# Side-chain replacements in a minibinder against a MarR-type protein

The starting design is a 76-residue minibinder that lies against a largely helical surface of its target, a bacterial HTH marR-type domain-containing protein.

Target sequence: MESNLMNDLISNWQSLTQMITNIENTLEQQLQEKHDLSLNEYYMLLFLSEAPMKKLRLQQLESMVGLSQSAMSRLVARFENKGCGALARHACIEDRRSVYTALTEIGQEKVNKATLTFQKALADALPDKEMEELIVKLLQSKRKFK

Starting design: MSDEELDRFLDRLMRRFEREFDERAAGNPRRIRRLRLPQPIIEAIIFRFSKRGFDPEELVDLFRDLEFMEIERMLQ

Predicted structure:
Amino acid sequence: MESNLMNDLISNWQSLTQMITNIENTLEQQLQEKHDLSLNEYYMLLFLSEAPMKKLRLQQLESMVGLSQSAMSRLVARFENKGCGALARHACIEDRRSVYTALTEIGQEKVNKATLTFQKALADALPDKEMEELIVKLLQSKRKFK
Amino acid sequence: MSDEELDRFLDRLMRRFEREFDERAAGNPRRIRRLRLPQPIIEAIIFRFSKRGFDPEELVDLFRDLEFMEIERMLQ
């Protein structure tokens, strides 16, 4: 394995991830404008909508959204105050420190509408020719690396 | 392949990817989770480029391998 090939692989990967971050910023702007949602709030609703029985423990949400325990707890609490009944909390009988966060029917409708905005914004941003060129380079580098 | 068929195929691949990630993350789950790319965007990228003729399984494997490469670099 040559050092220059590894550096090129890392550099191209970092360029790709920066392009993904730029797309996230655009998505958040549209979600905030049209739905009063941050990107993390949207991801929380999306993950709940896909979860069995539409509920997850706070620890699961932390892991899936990628936030610290305190940041996730604040996000859930803040959203409950503004979400107009989109979430419900349940204390776990077996472990009083565990709380289930559940998506209500109102929450499901909110995530359904926000997902249309999310998917439209992705369709407008993709396929990106520069991103395609990076993917081709990364695929070629991966095959050569092997 | 129809859009619906591709969507179902990608769902299966992404669930496999998630299981592989969980298996490799067992030693450092908190730190490794924070290093991940957002999965909904990754799936959308793979879907859109699959429609342009890229192999969806190769794209899933690409993102998986590169994400683990970066995680391994950052943990050293």
């Amino acid at each position: 394995m040559e050092s220059n090939l590894m550096n090129d692989l890392i550099s191209n990967w970092q360029s790709l991830t920066q392009m993904i971050t730029n797309i996230e910023n655009t998505l958040e702007q549209q979600l905030q404008e049209k739905h009063d949602l941050s990107l993390n709030e949207y991801y929380m609703l999306l993950f709940l909508s896909e979860a069995p029985m539409k509920k997850l423990r706070l620890q699961q949400l932390e892991s899936m959204v990628g936030l610290s325990q305190s940041a996730m707890s604040r996000l859930v609490a803040r959203f409950e105050n503004k979400g107009c009944g989109a979430l419900a909390r349940h204390a776990c009988i077996e472990d009083r420190r565990s709380v289930y966060t559940a998506l209500t029917e109102i929450g499901q409708e909110k995530v359904n509408k926000a997902t249309l905005t999310f998917q439209k914004a992705l369709a407008d941003a993709l396929p990106d020719k520069e991103m395609e060129e990076l993917i081709v380079k990364l695929l070629q580098s991966k095959r050569k690396f092997k | 392949m129809s859009d619906e068929e591709l969507d179902r195929f990608l769902d299966r691949l992404m669930r496999r990817f998630e299981r592989e990630f969980d298996e490799r993350a067992a030693g450092n789950p908190r730190r490794i989770r924070r290093l991940r790319l957002p999965q909904p965007i990754i799936e959308a990228i793979i879907f859109r480029f699959s429609k342009r003729g890229f192999d969806p399984e190769e794209l899933v494997d690409l993102f998986r391998d590169l994400e683990f490469m970066e995680i391994e670099r950052m943990l050293q």

The binder's third helix sets Pro40, Ile41, Ile45 and Phe49 against a mostly hydrophobic patch that includes target Ile20, Leu27, Tyr43 and Met131. Its fourth helix covers target Leu9, Trp13, Leu138 and Leu139, and salt bridges reach target Glu132, Lys142 and Arg143.

All structures and outcomes are computed rather than measured, with each effect inferred by comparing predicted interfaces. Each candidate makes replacements in the running best binder, initially the starting design.

## 1. Isoleucine 41 to threonine, phenylalanine 49 to tyrosine

Next to the running best, the candidate with isoleucine 41 to threonine and phenylalanine 49 to tyrosine is predicted to bind worse. In the third helix, Thr41 gains a hydrogen bond to target Tyr43 but loses target Ile20, as does binder Ile45. Tyr49 adds a hydrogen bond to target Asp128. The polar gains may not repay the lost hydrophobic packing, though neither replacement is tested alone.

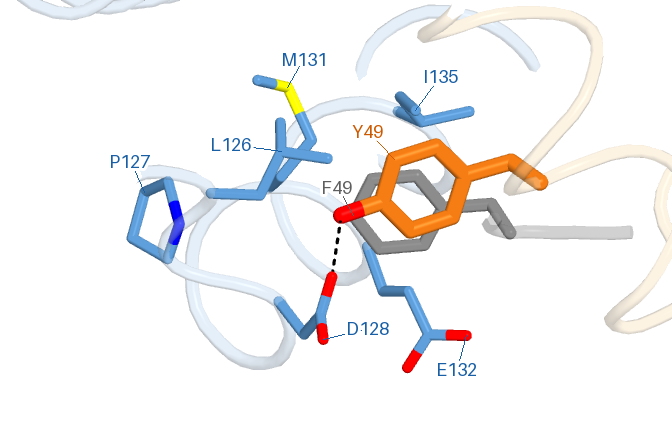
Phenylalanine 49 (gray) to tyrosine (orange), with target residues including Asp128, Met131 and Ile135 in blue. These views use one predicted model apiece and draw its polar contacts as dashes; the text counts only contacts that most of the models share.

## 2. Alanine 25 to threonine

For alanine 25 to threonine, the predicted outcome is essentially unchanged affinity. Neither side chain at this first-helix position makes lasting contact with the target, which probably explains the tolerance. The replacement is not kept.

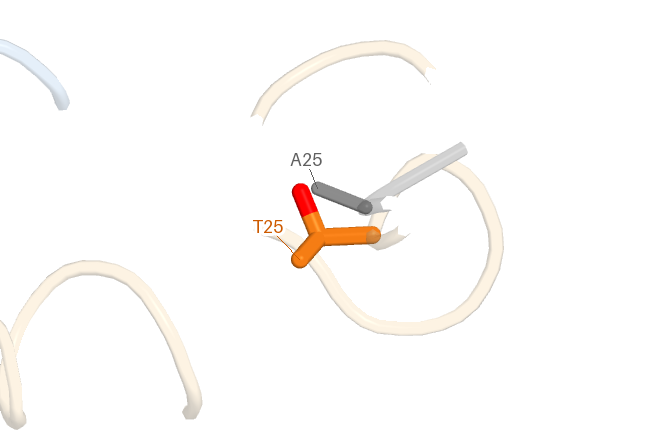
Alanine 25 to threonine, with no target residue close enough to draw.

## 3. Arginine 33 to tyrosine, phenylalanine 49 to arginine

With arginine 33 to tyrosine and phenylalanine 49 to arginine, the interface is expected to become far weaker. Originally, Arg33 in the second helix hydrogen-bonds to target Ser63, and Phe49 rests against target Met131 and Ile135. The candidate cannot be placed reliably, so its contacts are unknown. Forcing a charge against hydrophobic residues is one plausible cost.

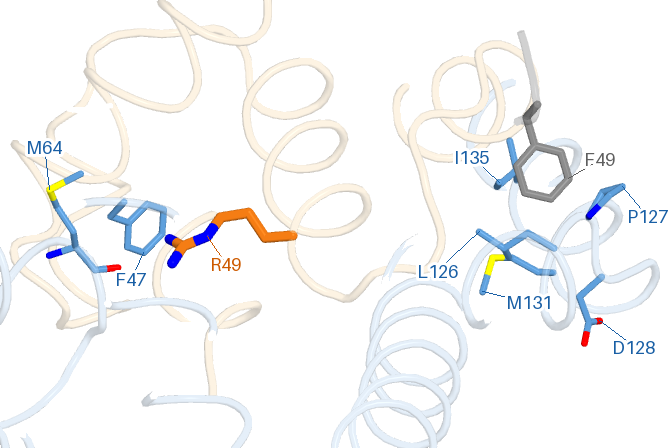
Phenylalanine 49 to arginine, overlaid on the earlier design's pose, with target Leu126, Met131 and Ile135.

## 4. Alanine 44 to glutamate

When introduced into this binder, alanine 44 to glutamate impairs predicted binding. The third-helix alanine only grazes target Leu122, whereas glutamate presses against it, and a carboxylate probably suits that nonpolar neighbor poorly. Elsewhere, binder Phe63 loses contact with target Trp13.

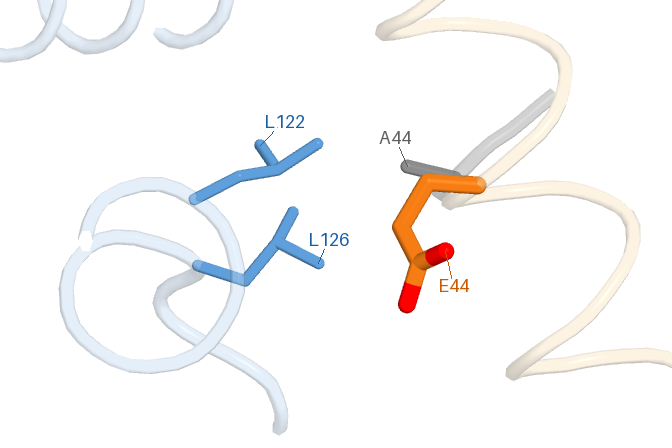
Alanine 44 to glutamate, beside target Leu122 and Leu126.

## 5. Arginine 52 to lysine, glutamate 67 to glutamine

Compared with the running best, arginine 52 to lysine with glutamate 67 to glutamine is predicted to enhance affinity. In the third helix, Lys52 forms a salt bridge with target Asp128 in place of the arginine's bridge to target Glu132. Position 67, in the fourth helix, sheds its charge and still only brushes target Trp13. Binder Arg36 also gains hydrogen bonds to target Ser63, and binder Pro38 reaches target Ile20. Either replacement could be responsible, and both are carried forward in the new running best.

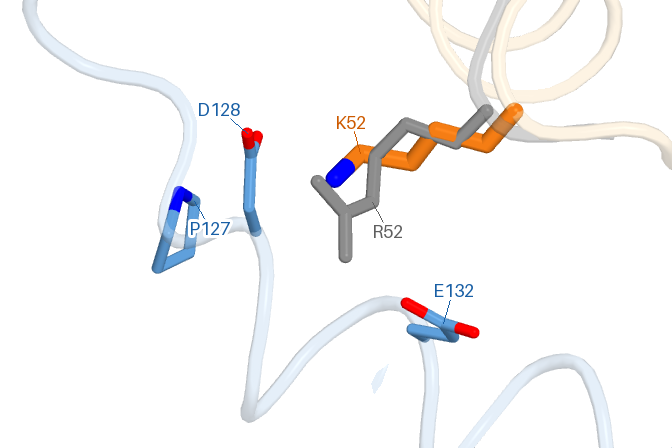
Arginine 52 to lysine, with target Pro127, Asp128 and Glu132.

## 6. Glutamate 72 to arginine

Here glutamate 72 to arginine lowers predicted binding. Neither residue at this fourth-helix position engages the target steadily, but nearby binder Glu70 loses its hydrogen bond to target Trp13. The charge reversal may therefore act indirectly.

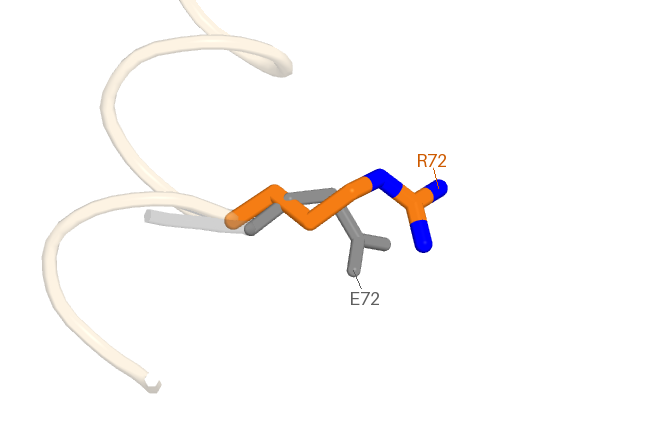
Glutamate 72 to arginine, with no target residue in drawing range.

## 7. Arginine 36 to tyrosine, leucine 66 to phenylalanine

Next to the running best, the candidate with arginine 36 to tyrosine and leucine 66 to phenylalanine is predicted to bind far worse. From a loop, Arg36 hydrogen-bonds to the backbone and side chain of target Ser63, while tyrosine finds no lasting partner. In the fourth helix, Phe66 retains the leucine's contacts with target Leu9, Trp13 and Leu138. The lost loop bonds are the more visible cause, although the added bulk at position 66 may contribute.

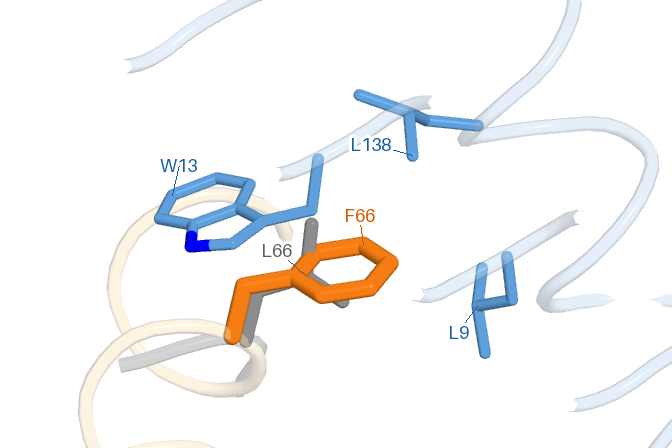
Leucine 66 to phenylalanine, among target Leu9, Trp13 and Leu138.

## 8. Arginine 36 to tyrosine, phenylalanine 49 to tyrosine

For arginine 36 to tyrosine with phenylalanine 49 to tyrosine, the predicted outcome is a large loss of affinity. Position 36 again releases target Ser63. Tyr49 stays against target Met131 and Ile135 and hydrogen-bonds to the backbone of target Asp128, but it and binder Lys52 no longer pack against that aspartate. The new bond apparently does not offset these losses.

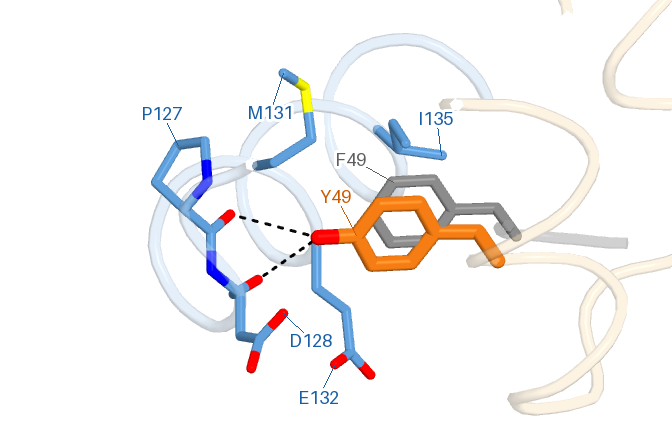
Phenylalanine 49 to tyrosine, with target Asp128, Met131, Glu132 and Ile135.

## 9. Isoleucine 41 to leucine, isoleucine 45 to phenylalanine

With isoleucine 41 to leucine and isoleucine 45 to phenylalanine, the modelled interface becomes far weaker. Leu41 loses target Leu27, while Phe45 keeps the isoleucine's partners and adds target Ile23. In the preceding loop, binder Leu37 loses target Trp13 and binder Pro38 loses target Ile20. Both replacements are hydrophobic, which suggests that shape matters in this patch.

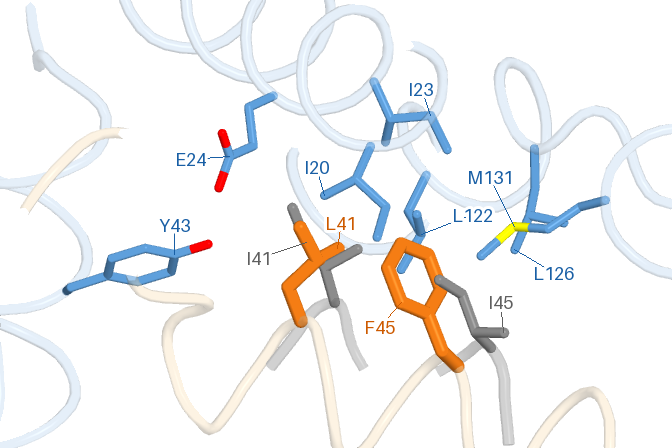
Isoleucine 41 to leucine and isoleucine 45 to phenylalanine, with target Ile20, Ile23, Leu122 and Leu126.

## 10. Arginine 33 to leucine

Introduced into this binder, arginine 33 to leucine is predicted to impair binding. In the running best, Arg33 lies along target Gly66, Leu67 and Ser68 and hydrogen-bonds to the Leu67 backbone. Leucine reaches only target Gly66, and binder Arg36 loses its bond to the target Ser63 side chain. This site appears to favor a long hydrogen-bond donor.

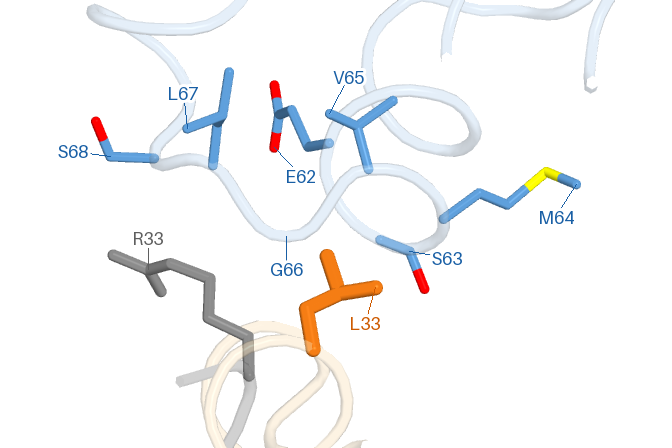
Arginine 33 to leucine, beside the target segment from Glu62 to Ser68.

## 11. Arginine 36 to asparagine, phenylalanine 54 to leucine

Compared with the running best, arginine 36 to asparagine with phenylalanine 54 to leucine is predicted to reduce affinity sharply. The shorter Asn36 loses target Ser63, although binder Arg34 picks up a hydrogen bond to it. Phe54, in the loop after the third helix, covers target Glu132, Ile135, Val136 and Leu139, whereas leucine scarcely reaches Ile135. Both sites lose contact, so the cost cannot be assigned to either.

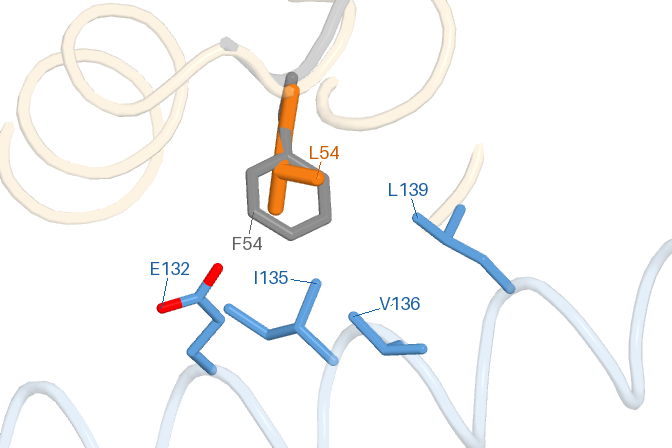
Phenylalanine 54 to leucine, with target Glu132, Ile135, Val136 and Leu139.

## 12. Aspartate 65 to glutamate

Here aspartate 65 to glutamate keeps predicted binding about steady. Either acid forms a salt bridge from the fourth helix to target Lys142, whose flexibility probably accommodates the extra length. Binder Arg36 loses its bond to the target Ser63 side chain, suggesting that this bond alone is not decisive. The running best retains aspartate.

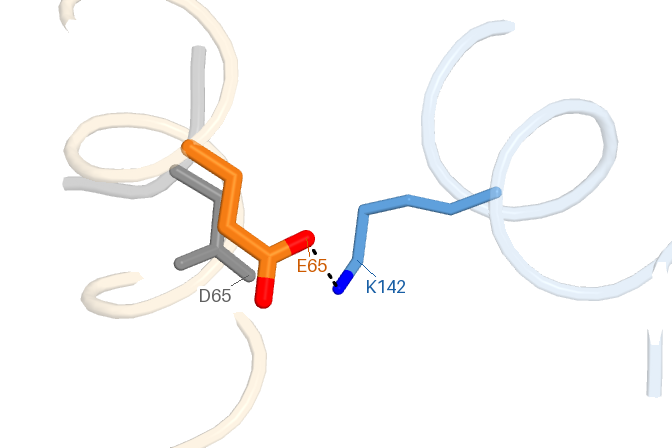
Aspartate 65 to glutamate, beside target Lys142.

## 13. Arginine 36 to glutamate, glutamate 70 to serine

Next to the running best, the candidate with arginine 36 to glutamate and glutamate 70 to serine is expected to bind far worse. Glu36, lacking the arginine's hydrogen-bond donors, leaves target Ser63. In the fourth helix, Ser70 touches target Trp13 but no longer hydrogen-bonds to it, and binder Phe63 also loses that tryptophan. Losses at either site could explain the result.

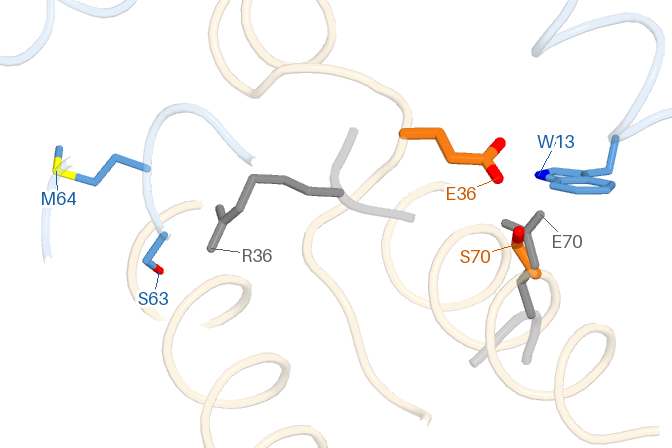
Arginine 36 to glutamate and glutamate 70 to serine, with target Trp13, Ser63 and Met64.

## 14. Glutamine 67 to phenylalanine, glutamate 70 to glutamine

For glutamine 67 to phenylalanine with glutamate 70 to glutamine, the predicted outcome is a loss of affinity. Phe67 still only skims target Trp13, and Gln70 preserves the hydrogen bond to it, so local contacts do not explain the decline. Farther away, binder Arg33 stops packing against target Leu67, and binder Arg36 loses a bond to target Ser63.

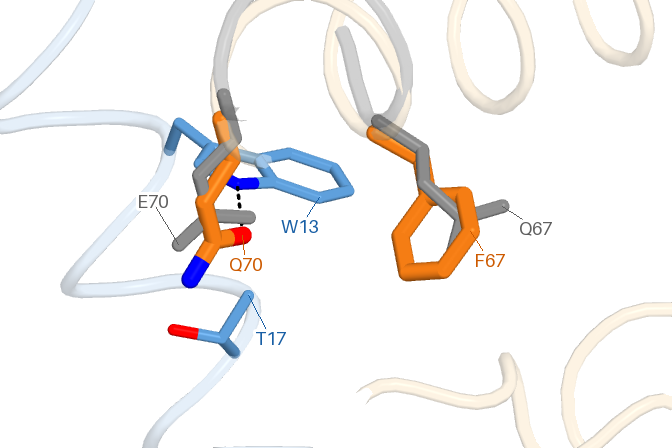
Glutamine 67 to phenylalanine and glutamate 70 to glutamine, near target Trp13 and Thr17.

## 15. Aspartate 61 to glutamine

With aspartate 61 to glutamine, the modelled interface becomes neither appreciably stronger nor weaker. Both side chains at this fourth-helix position make only glancing contact with target Lys142, so the charge seems to contribute little. The replacement is not carried forward.

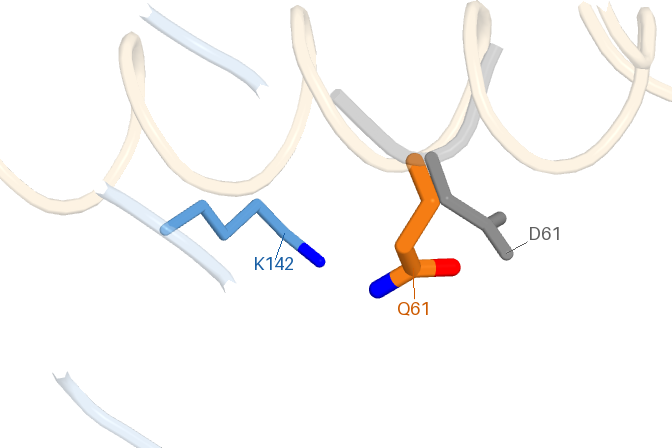
Aspartate 61 to glutamine, near target Lys142.

## 16. Isoleucine 45 to leucine, leucine 62 to isoleucine

When introduced together, isoleucine 45 to leucine and leucine 62 to isoleucine severely impair predicted binding. Leu45 loses target Ile20, while Ile62 in the fourth helix trades target Lys142 for Trp13. Binder Ile41 also shifts from target Leu122 to Ile23. These residues are isomers, so branching probably matters at one or both positions.

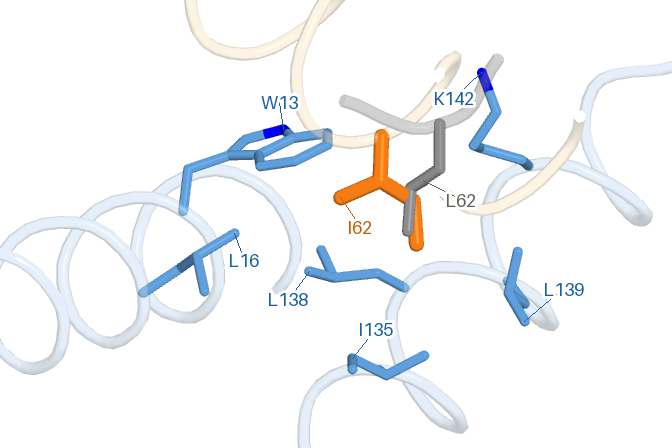
Leucine 62 to isoleucine, with target Trp13, Leu138, Leu139 and Lys142.

## 17. Aspartate 22 to phenylalanine

Compared with the running best, aspartate 22 to phenylalanine is predicted to reduce affinity. Asp22 hydrogen-bonds from the first helix to target Ser63, which phenylalanine merely rests against. Binder Arg36 also exchanges its bond to that serine's side chain for one to the target Met64 backbone. The ring probably disrupts a small polar network.

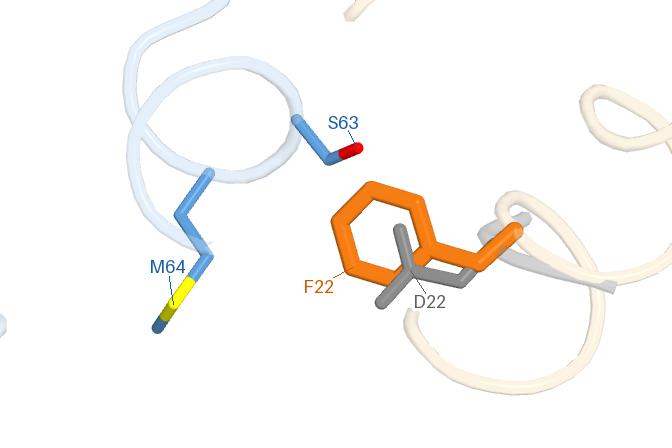
Aspartate 22 to phenylalanine, beside target Ser63 and Met64.

## 18. Glutamate 43 to arginine

Here glutamate 43 to arginine raises predicted binding. Neither side chain at this third-helix position holds a steady target contact. However, binder Arg33 moves off target Leu67 to meet target Ser63 and form a salt bridge with target Glu62. Altered local electrostatics may favor that arrangement, although the contacts do not show how. This candidate becomes the running best.

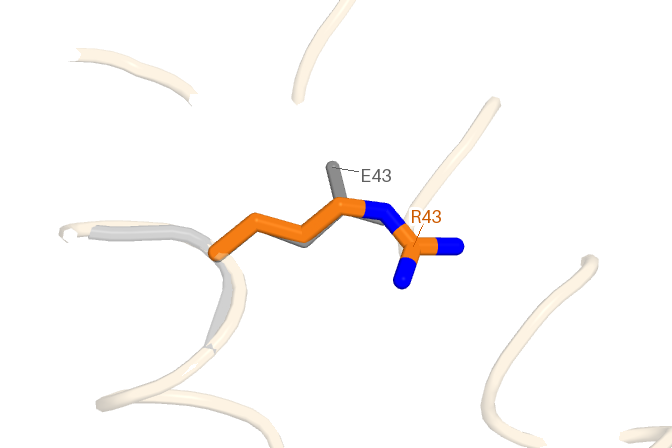
Glutamate 43 to arginine, with no target residue near enough to show.

## The final design

The best design overall carries glutamate 43 to arginine, arginine 52 to lysine and glutamate 67 to glutamine. It is predicted to bind far better than the starting design, and its interface is modelled with confidence.

Final sequence: MSDEELDRFLDRLMRRFEREFDERAAGNPRRIRRLRLPQPIIRAIIFRFSKKGFDPEELVDLFRDLQFMEIERMLQ

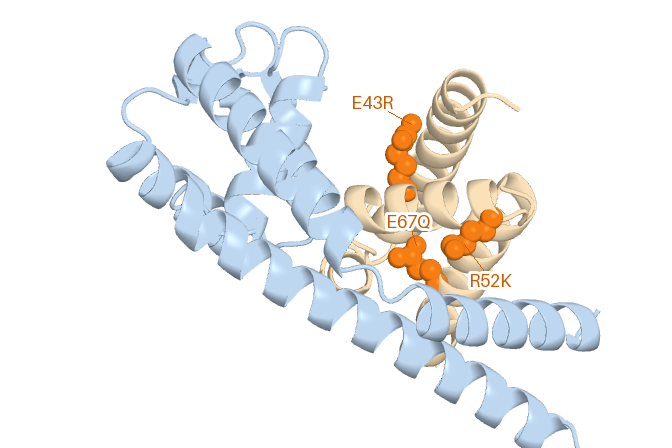
The final complex, with the target pale blue, the binder pale orange and the side chains that differ from the start as orange spheres.

## What this target wants from a binder

The predictions favor a closely fitted hydrophobic center. Binder Pro40, Ile41, Ile45 and Phe49 cover the surface around target Ile20, Tyr43, Leu122 and Met131. Binder Phe54, Leu62, Phe63 and Leu66 extend the coverage across target Ile135, Leu138, Leu139 and Trp13. The favored designs keep isoleucine at binder positions 41 and 45, phenylalanine at 49 and 54, and leucine at 62 and 66, although these positions change only in paired replacements.

Around that center, the predictions favor polar side chains that reach specific partners. Binder Asp22 and Arg36 hydrogen-bond to target Ser63, and binder Glu70 to target Trp13. Binder Arg33 pairs with target Glu62, and binder Arg48 and Lys52 with target Asp128. Either acid at binder position 65 serves target Lys142. Every candidate lacking Arg36 fares far worse, though each also carries a second replacement.

The predictions disfavor an acid at binder position 44, hydrophobic residues at 22 and 33, and added polarity or altered shape in the hydrophobic center. Charges without direct target contact need individual evaluation, since glutamate to arginine improves predicted binding at binder position 43 and impairs it at 72.